Student: The target is the natural killer cell antigen CD94 from Cryptodira.

Target sequence: CPENWFPHGEKCYHFSTETRSWLESQKACCSSGSRLLLIENKEELVEQDFISPLAHSHWIGLSRDRTDKPWMWGNGTAFSTDHSLTGLQKGYMDGDCAFIIGGDLTSGPCNDAKRYICEQLVL

Starting binder sequence: QLAFTPEELQAGRFFIRLARYVIRRLRDERAREKKRGEDGLTDEELREEIAHVRRNALRGFLRWLERHRAERAAAQ

Backbone model:
């Protein structure tokens, strides 16, 4: 993994030291050949158990186009109710971008500056 | 069971390594803010954030352990 990235399994993770809007966070991850954190399958559910508890107000790769649109991961996959993430399922929040706080998934205004988490496959 | 299995110990070591990484990132953030003269975390706020990381690492490990043991029991 690159310097200051955390290796786990086939991936490298980067916790930012700066804050950015959701869109600028996405661009920052892309510029380093990575993407905002995705949690979309059983393996990434395990990552939620490992990575998410350590996240404190960090943007991840989940957003919606508008309040009345489905939540979508950055790879185009729709948000699944099979996840143990309960924040978005149990309550409506303003804002169209998702972040992790205290290990829970919630949403906020996309223009808020927050820390963010990138992920990259190890080749 | 009074002892952890090797797999459970490996998970515990993983949470410790991850917590140390996140704490280092927070300390680097504070140092960079001081160098640039920017507003940011006070030393007390940094201490509080580090304490949160440590508690959440323990909570994350215990949550994983509970689920891991439950899954093994259901598989029998």
């Amino acid at each position: 993994c690159p310097e200051n990235w955390f290796p786990h399994g086939e991936k490298c993770y980067h916790f930012s030291t700066e804050t950015r809007s959701w869109l600028e966070s996405q661009k920052a991850c892309c510029s380093s050949g990575s993407r905002l954190l995705l949690i979309e399958n059983k393996e990434e559910l395990v990552e939620q158990d490992f990575i998410s508890p350590l996240a404190h107000s960090h943007w991840i790769g989940l957003s919606r186009d508008r309040t009345d649109k489905p939540w979508m991961w950055g790879n185009g996959t729709a948000f699944s109710t099979d996840h143990s993430l309960t924040g978005l399922q149990k309550g409506y929040m303003d804002g169209d971008c998702a972040f992790i706080i205290g290990g829970d998934l919630t949403s906020g205004p996309c223009n808020d500056a927050k820390r963010y988490i990138c992920e990259q496959l190890v080749l | 069971q009074l002892a952890f299995t090797p797999e459970e110990l490996q998970a515990g070591r993983f949470f410790i390594r991850l917590a140390r990484y996140v704490i280092r990132r927070l300390r680097d953030e504070r140092a960079r803010e001081k160098k640039r003269g920017e507003d940011g975390l006070t030393d007390e706020e940094l201490r509080e954030e580090i304490a949160h990381v440590r508690r959440n690492a323990l909570r994350g490990f215990l949550r994983w352990l509970e689920r891991h043991r439950a899954e093994r029991a259901a598989a029998q």

Tutor: All the structures and binding effects we discuss come from computational prediction, with no laboratory measurement behind them.

Student: Would the F15R+R63K variant be expected to bind less well than the starting design?

Tutor: Yes, far less well, with no reliable binding pose. The binder's Phe15, in helix 1, rests against target Phe50, while its Arg63, in helix 2, only grazes target Asp49. Trading an aromatic contact for a charge seems the likelier problem, though the mutations are not separated.

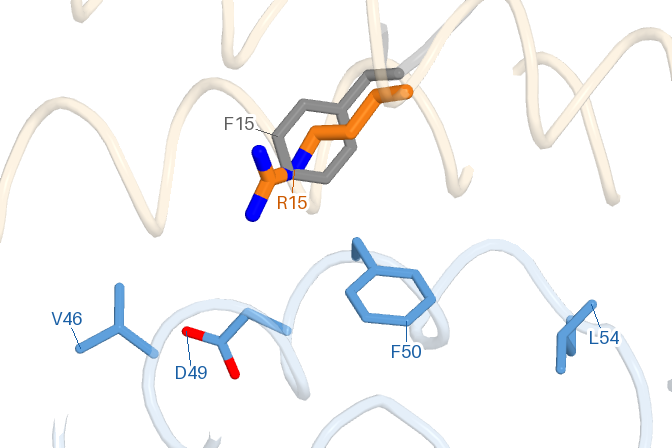
F15R near target Asp49, Phe50 and Leu54, with the old side chain gray, the new one orange and target residues blue. The close-ups each come from a single predicted structure, whose polar contacts are dashed; some don't hold up in repeat predictions, and the text doesn't count them.

Student: Should Y21H+E49Q go into affinity maturation?

Tutor: No, it is predicted to undermine binding badly. The binder's Tyr21, in helix 1, lies against target Asn4, Trp5, Phe6 and Phe15 and hydrogen-bonds to the backbone of Asn4 and Phe15. Histidine probably cannot reach as far. In helix 2, glutamine also gives up binder Glu49's salt bridge to target Arg115.

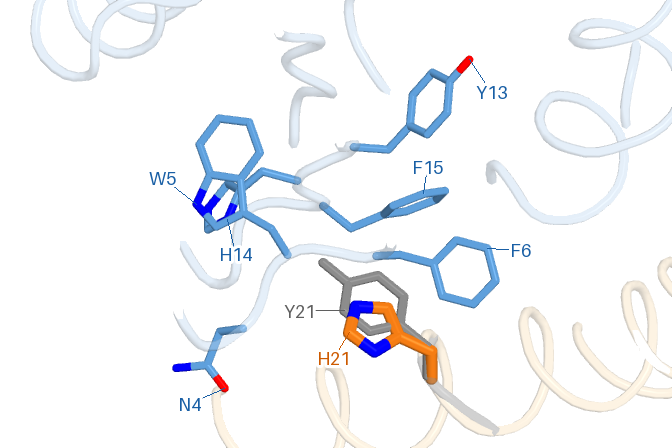
Y21H, overlaid on the earlier pose, near target Asn4, Trp5, Phe6 and Phe15.

Student: Does F14H make the binder stickier?

Tutor: Yes, stickier by prediction, and it becomes the working design. The binder's Phe14, in helix 1, touches target Phe6, His8 and Phe50. Histidine keeps those contacts and adds a hydrogen bond to His8. A flat ring with polar atoms seems well suited to this partly polar aromatic patch.

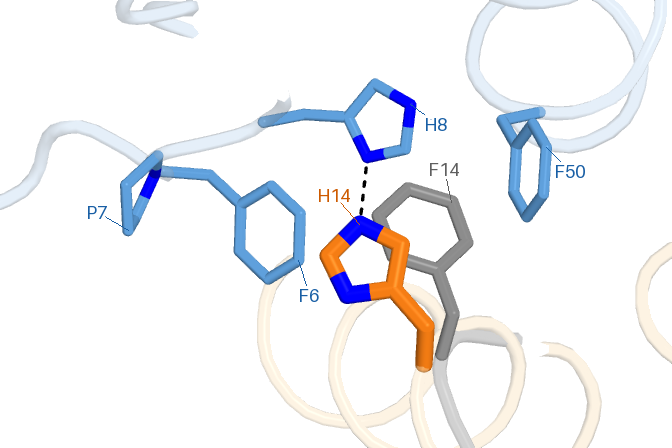
F14H beside target Phe6, His8 and Phe50.

Student: Is R25D expected to keep, gain or lose binding?

Tutor: It is likely to lose a great deal, and no credible complex emerges. From helix 1, the binder's Arg25 lies along target Asn4 and Thr17 and hydrogen-bonds to the backbone of target Phe15. Aspartate is much shorter and cannot donate that bond, which plausibly explains the loss.

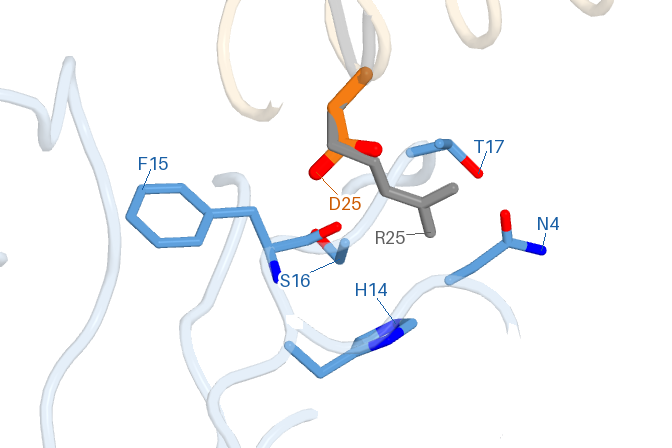
R25D, overlaid on the earlier pose, near target Asn4, Phe15 and Thr17.

Student: Does A11S+R17Q+E49K bind more tightly than the working design?

Tutor: No, much less tightly in the prediction. In helix 1, binder Ala11 touches target Phe50, and binder Arg17 lies against target Phe6. Binder Glu49 hydrogen-bonds to target His56 and pairs with target Arg115. Lysine there could turn attraction into repulsion, but the other mutations may contribute.

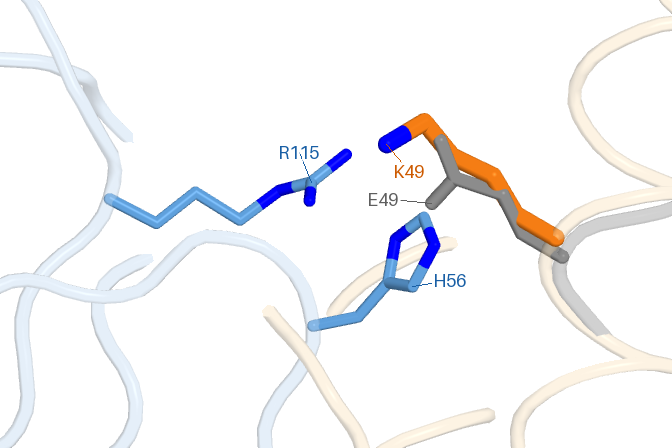
E49K, overlaid on the earlier pose, near target His56 and Arg115.

Student: What's the binding outcome of A11N+L18M+R25F?

Tutor: A large predicted reduction, with no dependable pose. The binder's Leu18 sits in helix 1 among target Phe6, Phe50, Ile51 and Leu54. Methionine is also hydrophobic but differently shaped. Meanwhile, asparagine puts a polar group beside target Phe50, and phenylalanine cannot make binder Arg25's hydrogen bond. Any of these could matter.

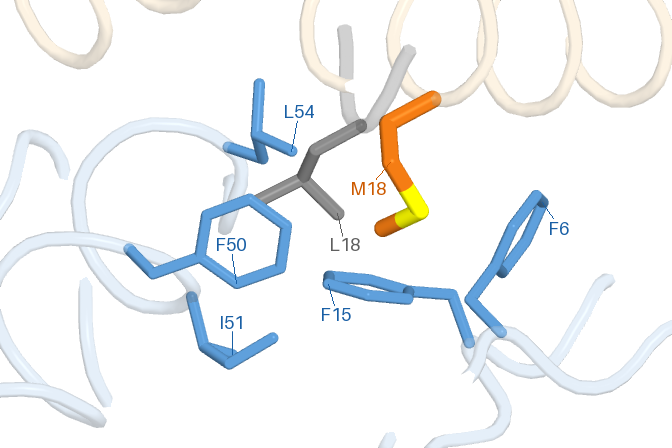
L18M with target Phe6, Phe15, Phe50, Ile51 and Leu54.

Student: Would L18R+R25H+L41I bind less well than the working design?

Tutor: Yes, the model has it binding far less well. Arginine brings a charge to binder Leu18's hydrophobic site, and histidine probably falls short of the backbone that binder Arg25 reaches. The binder's Leu41, in the loop, only brushes target Arg115, so it is a weaker suspect.

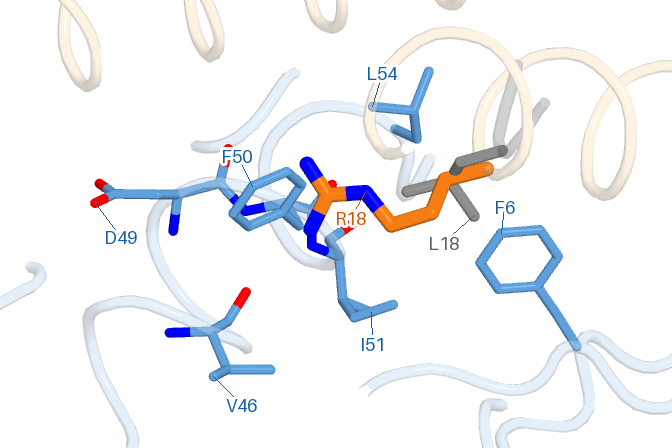
L18R, overlaid on the earlier pose, near target Phe6, Phe50, Ile51 and Leu54.

Student: Is L18F+Y21F+L26M worth taking into affinity maturation?

Tutor: No, predicted binding suffers severely and the placement becomes uncertain. These helix 1 mutations look conservative, but phenylalanine may crowd binder Leu18's site, and removing binder Tyr21's hydroxyl leaves that side chain unable to hydrogen-bond to the target backbone. Binder Leu26 has only marginal contact with target Arg115.

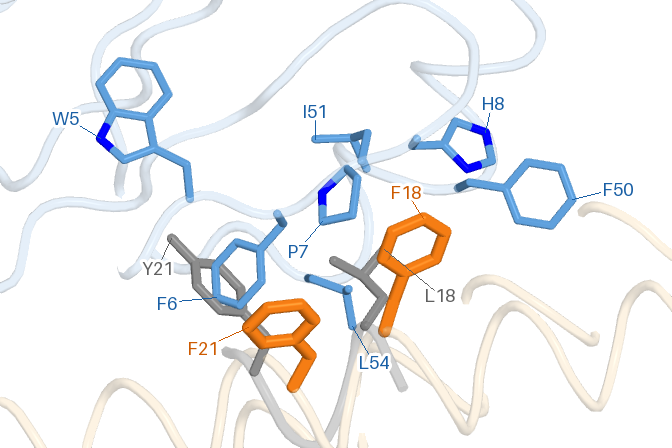
L18F and Y21F with target Trp5, Phe6, Phe50, Ile51 and Leu54.

Student: Does L41W+W64N make it stickier?

Tutor: No, it is modelled as far less sticky, without a convincing pose. The binder's Trp64, in helix 2, covers target Asp49 and Phe50, and a small polar asparagine would offer little of that surface. The bulky tryptophan introduced in the binder's loop could also be disruptive.

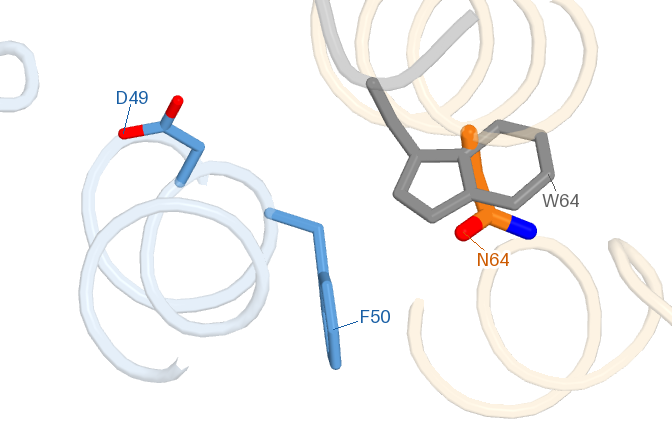
W64N beside target Asp49 and Phe50.

Student: Should I expect L18V+A19N+L26Y to keep, gain or lose binding?

Tutor: Expect a heavy loss. Valine is shorter than binder Leu18, so it may underfill the hydrophobic site, and it suits helices less well. Binder Ala19 and Leu26 only skim target Leu54 and Arg115, respectively, although asparagine could also weaken helix 1.

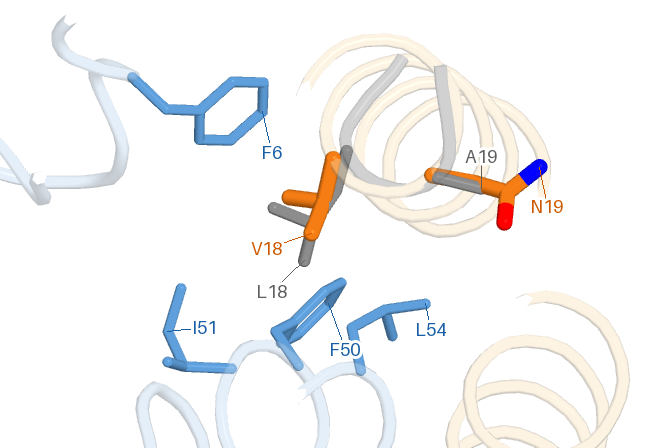
L18V and A19N, overlaid on the earlier pose, near target Phe6, Phe50, Ile51 and Leu54.

Student: Does E29R bind more tightly than the working design?

Tutor: No, computed binding is far weaker, and the binder finds no trustworthy position. Its Glu29, in helix 1, touches target Thr17 and forms a salt bridge with target Arg115. This mutation stands alone, and the natural inference is that a positive charge is unwelcome beside that arginine.

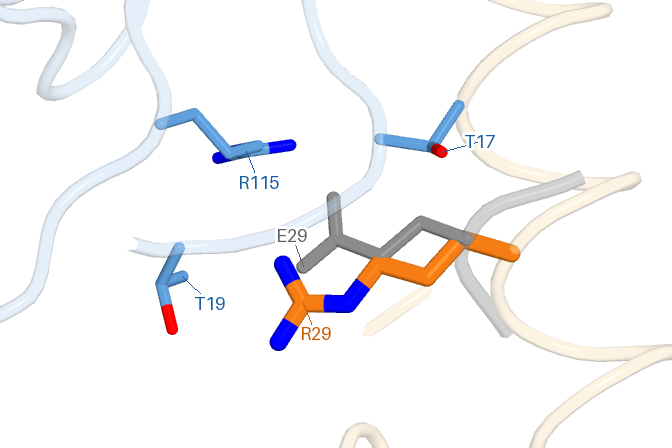
E29R near target Thr17, Thr19 and Arg115.

Student: What happens to binding with V22I+N56L?

Tutor: It is predicted to improve, and both mutations join the working design. Binder Ile22, in helix 1, keeps valine's contacts with target Phe15 and Leu54. In helix 2, binder Leu56 trades asparagine's hydrogen bond to the backbone of target Pro53 for contact with target Leu54. Fuller hydrophobic coverage there may explain the pair's gain.

Elsewhere, binder Phe15 shifts contact from target Asp49 to Pro53. Binder Arg25 gains a hydrogen bond to the backbone of target Asn4, while binder Arg32 loses one to target Thr17.

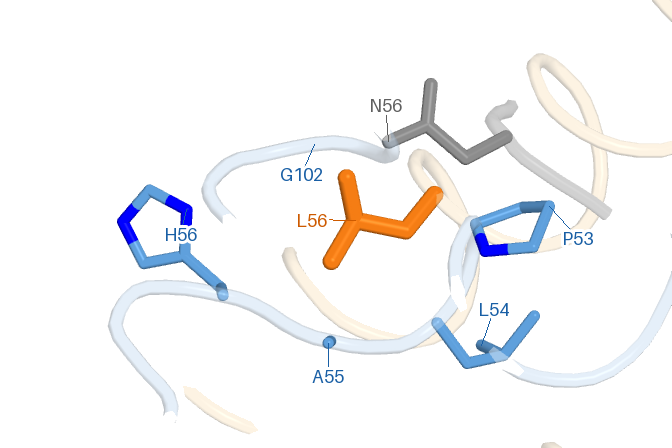
N56L beside target Pro53, Leu54 and His56.

Student: Would E33R+H52Q+V53F bind less well than the working design?

Tutor: No, it is predicted to bind better, and all three mutations carry forward. In helix 2, binder Val53 hardly reaches target Leu54, whereas Phe53 meets target Leu54, His56 and His58. Binder Gln52 stays against target His56 without histidine's hydrogen bond, and binder Leu56 now touches it too. Binder position 33, in helix 1, makes no lasting contact before or after. The new ring is a plausible source of the gain, but is not isolated.

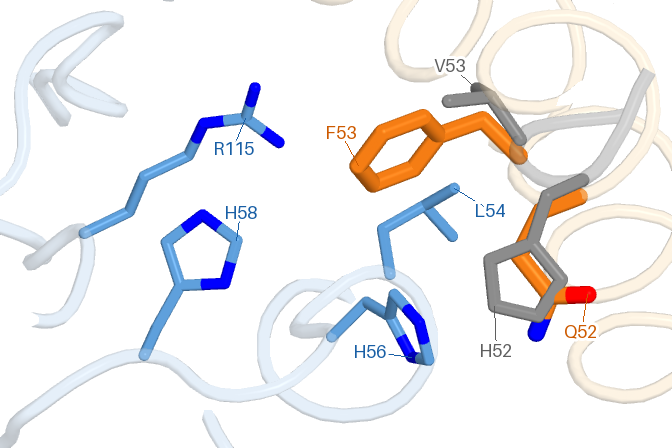
V53F and H52Q with target Leu54, His56, His58 and Arg115.

Student: Should A19F go into affinity maturation?

Tutor: It is optional, since predicted binding is about the same, and the working design keeps alanine. Either side chain at binder position 19 only grazes target Leu54, so the extra bulk apparently finds little to cover. Binder Arg24 gains a hydrogen bond to target Asn4 without evident benefit.

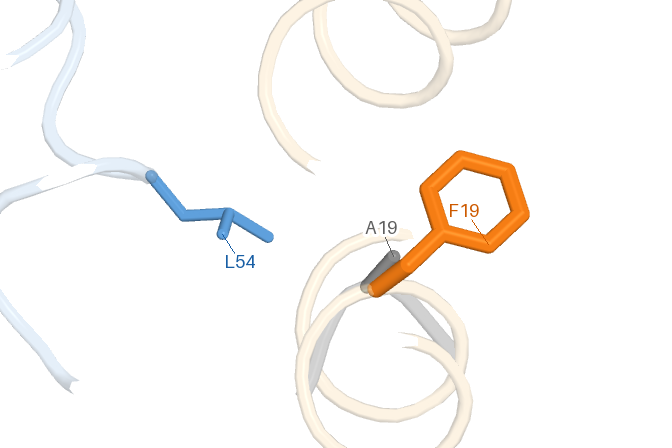
A19F near target Leu54.

Student: Does F53V+W64V make the binder stickier?

Tutor: No, less sticky according to the model. Binder Val53 loses the ring's contacts with target His56 and His58 and scarcely reaches Leu54. Binder Val64 still touches target Asp49 and Phe50, and binder Arg67 gains contact with Asp49. This fits a useful role for binder Phe53, though shrinking Trp64 may also cost something.

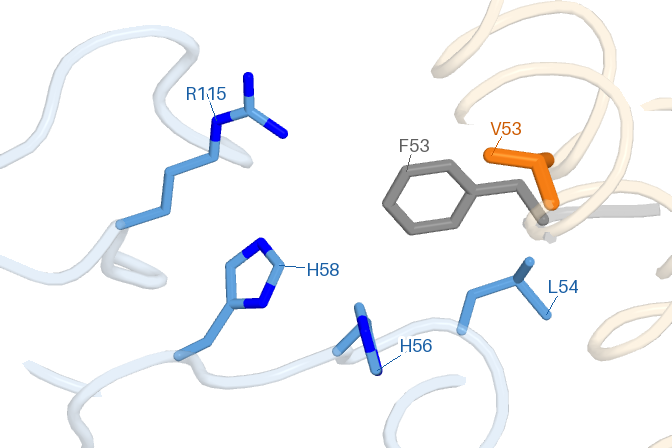
F53V near target Leu54, His56 and His58.

Student: Is L18H+E29H+L56K likely to keep, gain or lose binding?

Tutor: It is likely to lose much of it, with no well-defined complex. Binder Leu18 now contacts target Phe6, Phe15, Ile51 and Leu54, and binder Leu56 contacts target Leu54 and His56. Polar or charged replacements probably suit both sites poorly. Binder Glu29, which touches target Thr17, changes too, so the cause stays open.

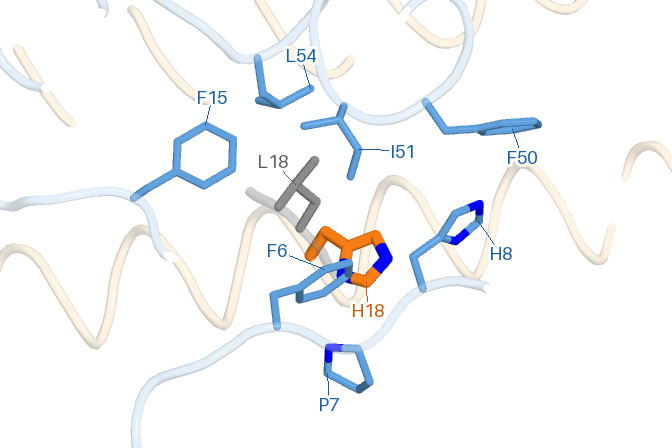
L18H, overlaid on the earlier pose, near target Phe6, Phe15, Ile51 and Leu54.

Student: Does L56F+R63N bind more tightly than the working design?

Tutor: No, it is expected to bind less tightly. Binder Phe56 keeps leucine's contacts with target Leu54 and His56, but neighboring binder Ala57 loses touch with Leu54, perhaps because the ring holds the helix away. Asparagine also gives up binder Arg63's faint contacts with target Gly102 and Asp104.

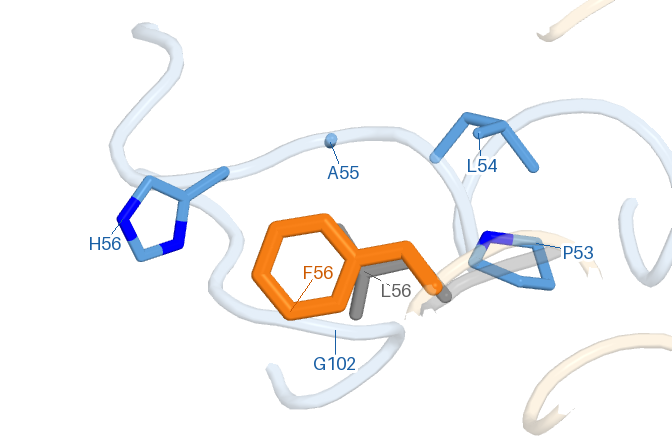
L56F beside target Pro53, Leu54 and His56.

Student: What's the binding outcome of R25L+W64V?

Tutor: A large predicted reduction. Binder Leu25 touches target Asn4 and Phe15 but loses arginine's backbone hydrogen bond and its contact with target Thr17. Binder Val64 still meets target Asp49 and Phe50. New contacts from binder Arg24 to target Asn4 and binder Arg67 to target Asp49 do not compensate. W64V also appears in the milder F53V+W64V loss, which suggests that replacing Arg25 does much of the damage.

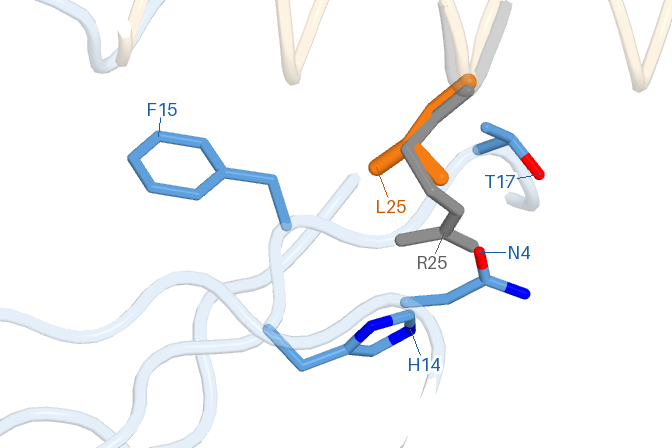
R25L near target Asn4, Phe15 and Thr17.

Student: Which design is best overall?

Tutor: The one carrying F14H+V22I+E33R+H52Q+V53F+N56L. Its modelled interface is confident, and it is predicted to bind far better than the starting design.

Final binder sequence: QLAFTPEELQAGRHFIRLARYIIRRLRDERARRKKRGEDGLTDEELREEIAQFRRLALRGFLRWLERHRAERAAAQ

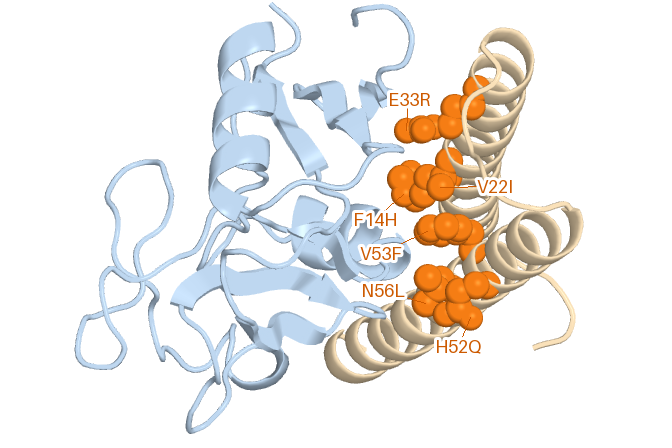
The final complex, with the target pale blue, the binder pale orange and side chains that differ from the start as orange spheres.

Student: What does this target want from a binder?

Tutor: The predictions favor close hydrophobic coverage of target Phe6, Phe15, Phe50, Ile51 and Leu54. In binder helix 1, that means aromatic Phe15, aliphatic Leu18 and Ile22, and small Ala11. Binder His14 adds a polar ring, whose hydrogen bond goes to the backbone of target Phe50 in the final model. Binder Tyr21 and Arg25 supply long side chains that hydrogen-bond to the target backbone around Asn4 and Phe15.

In binder helix 2, they favor aromatic Phe53 and aliphatic Leu56 against target Leu54 and His56, with Trp64 over target Asp49 and Phe50. They also favor acidic binder residues at 29 and 49, near target Arg115, although only Glu49 retains its salt bridge in the final model.

The predictions argue against positive charge facing target Arg115, shortening binder Arg25, removing binder Tyr21's hydroxyl, and putting charge on the hydrophobic face. Every variant replacing binder Leu18 fares far worse, though always with other mutations present. The cases against E29R and R25D are the firmest, because each is the only mutation in its variant.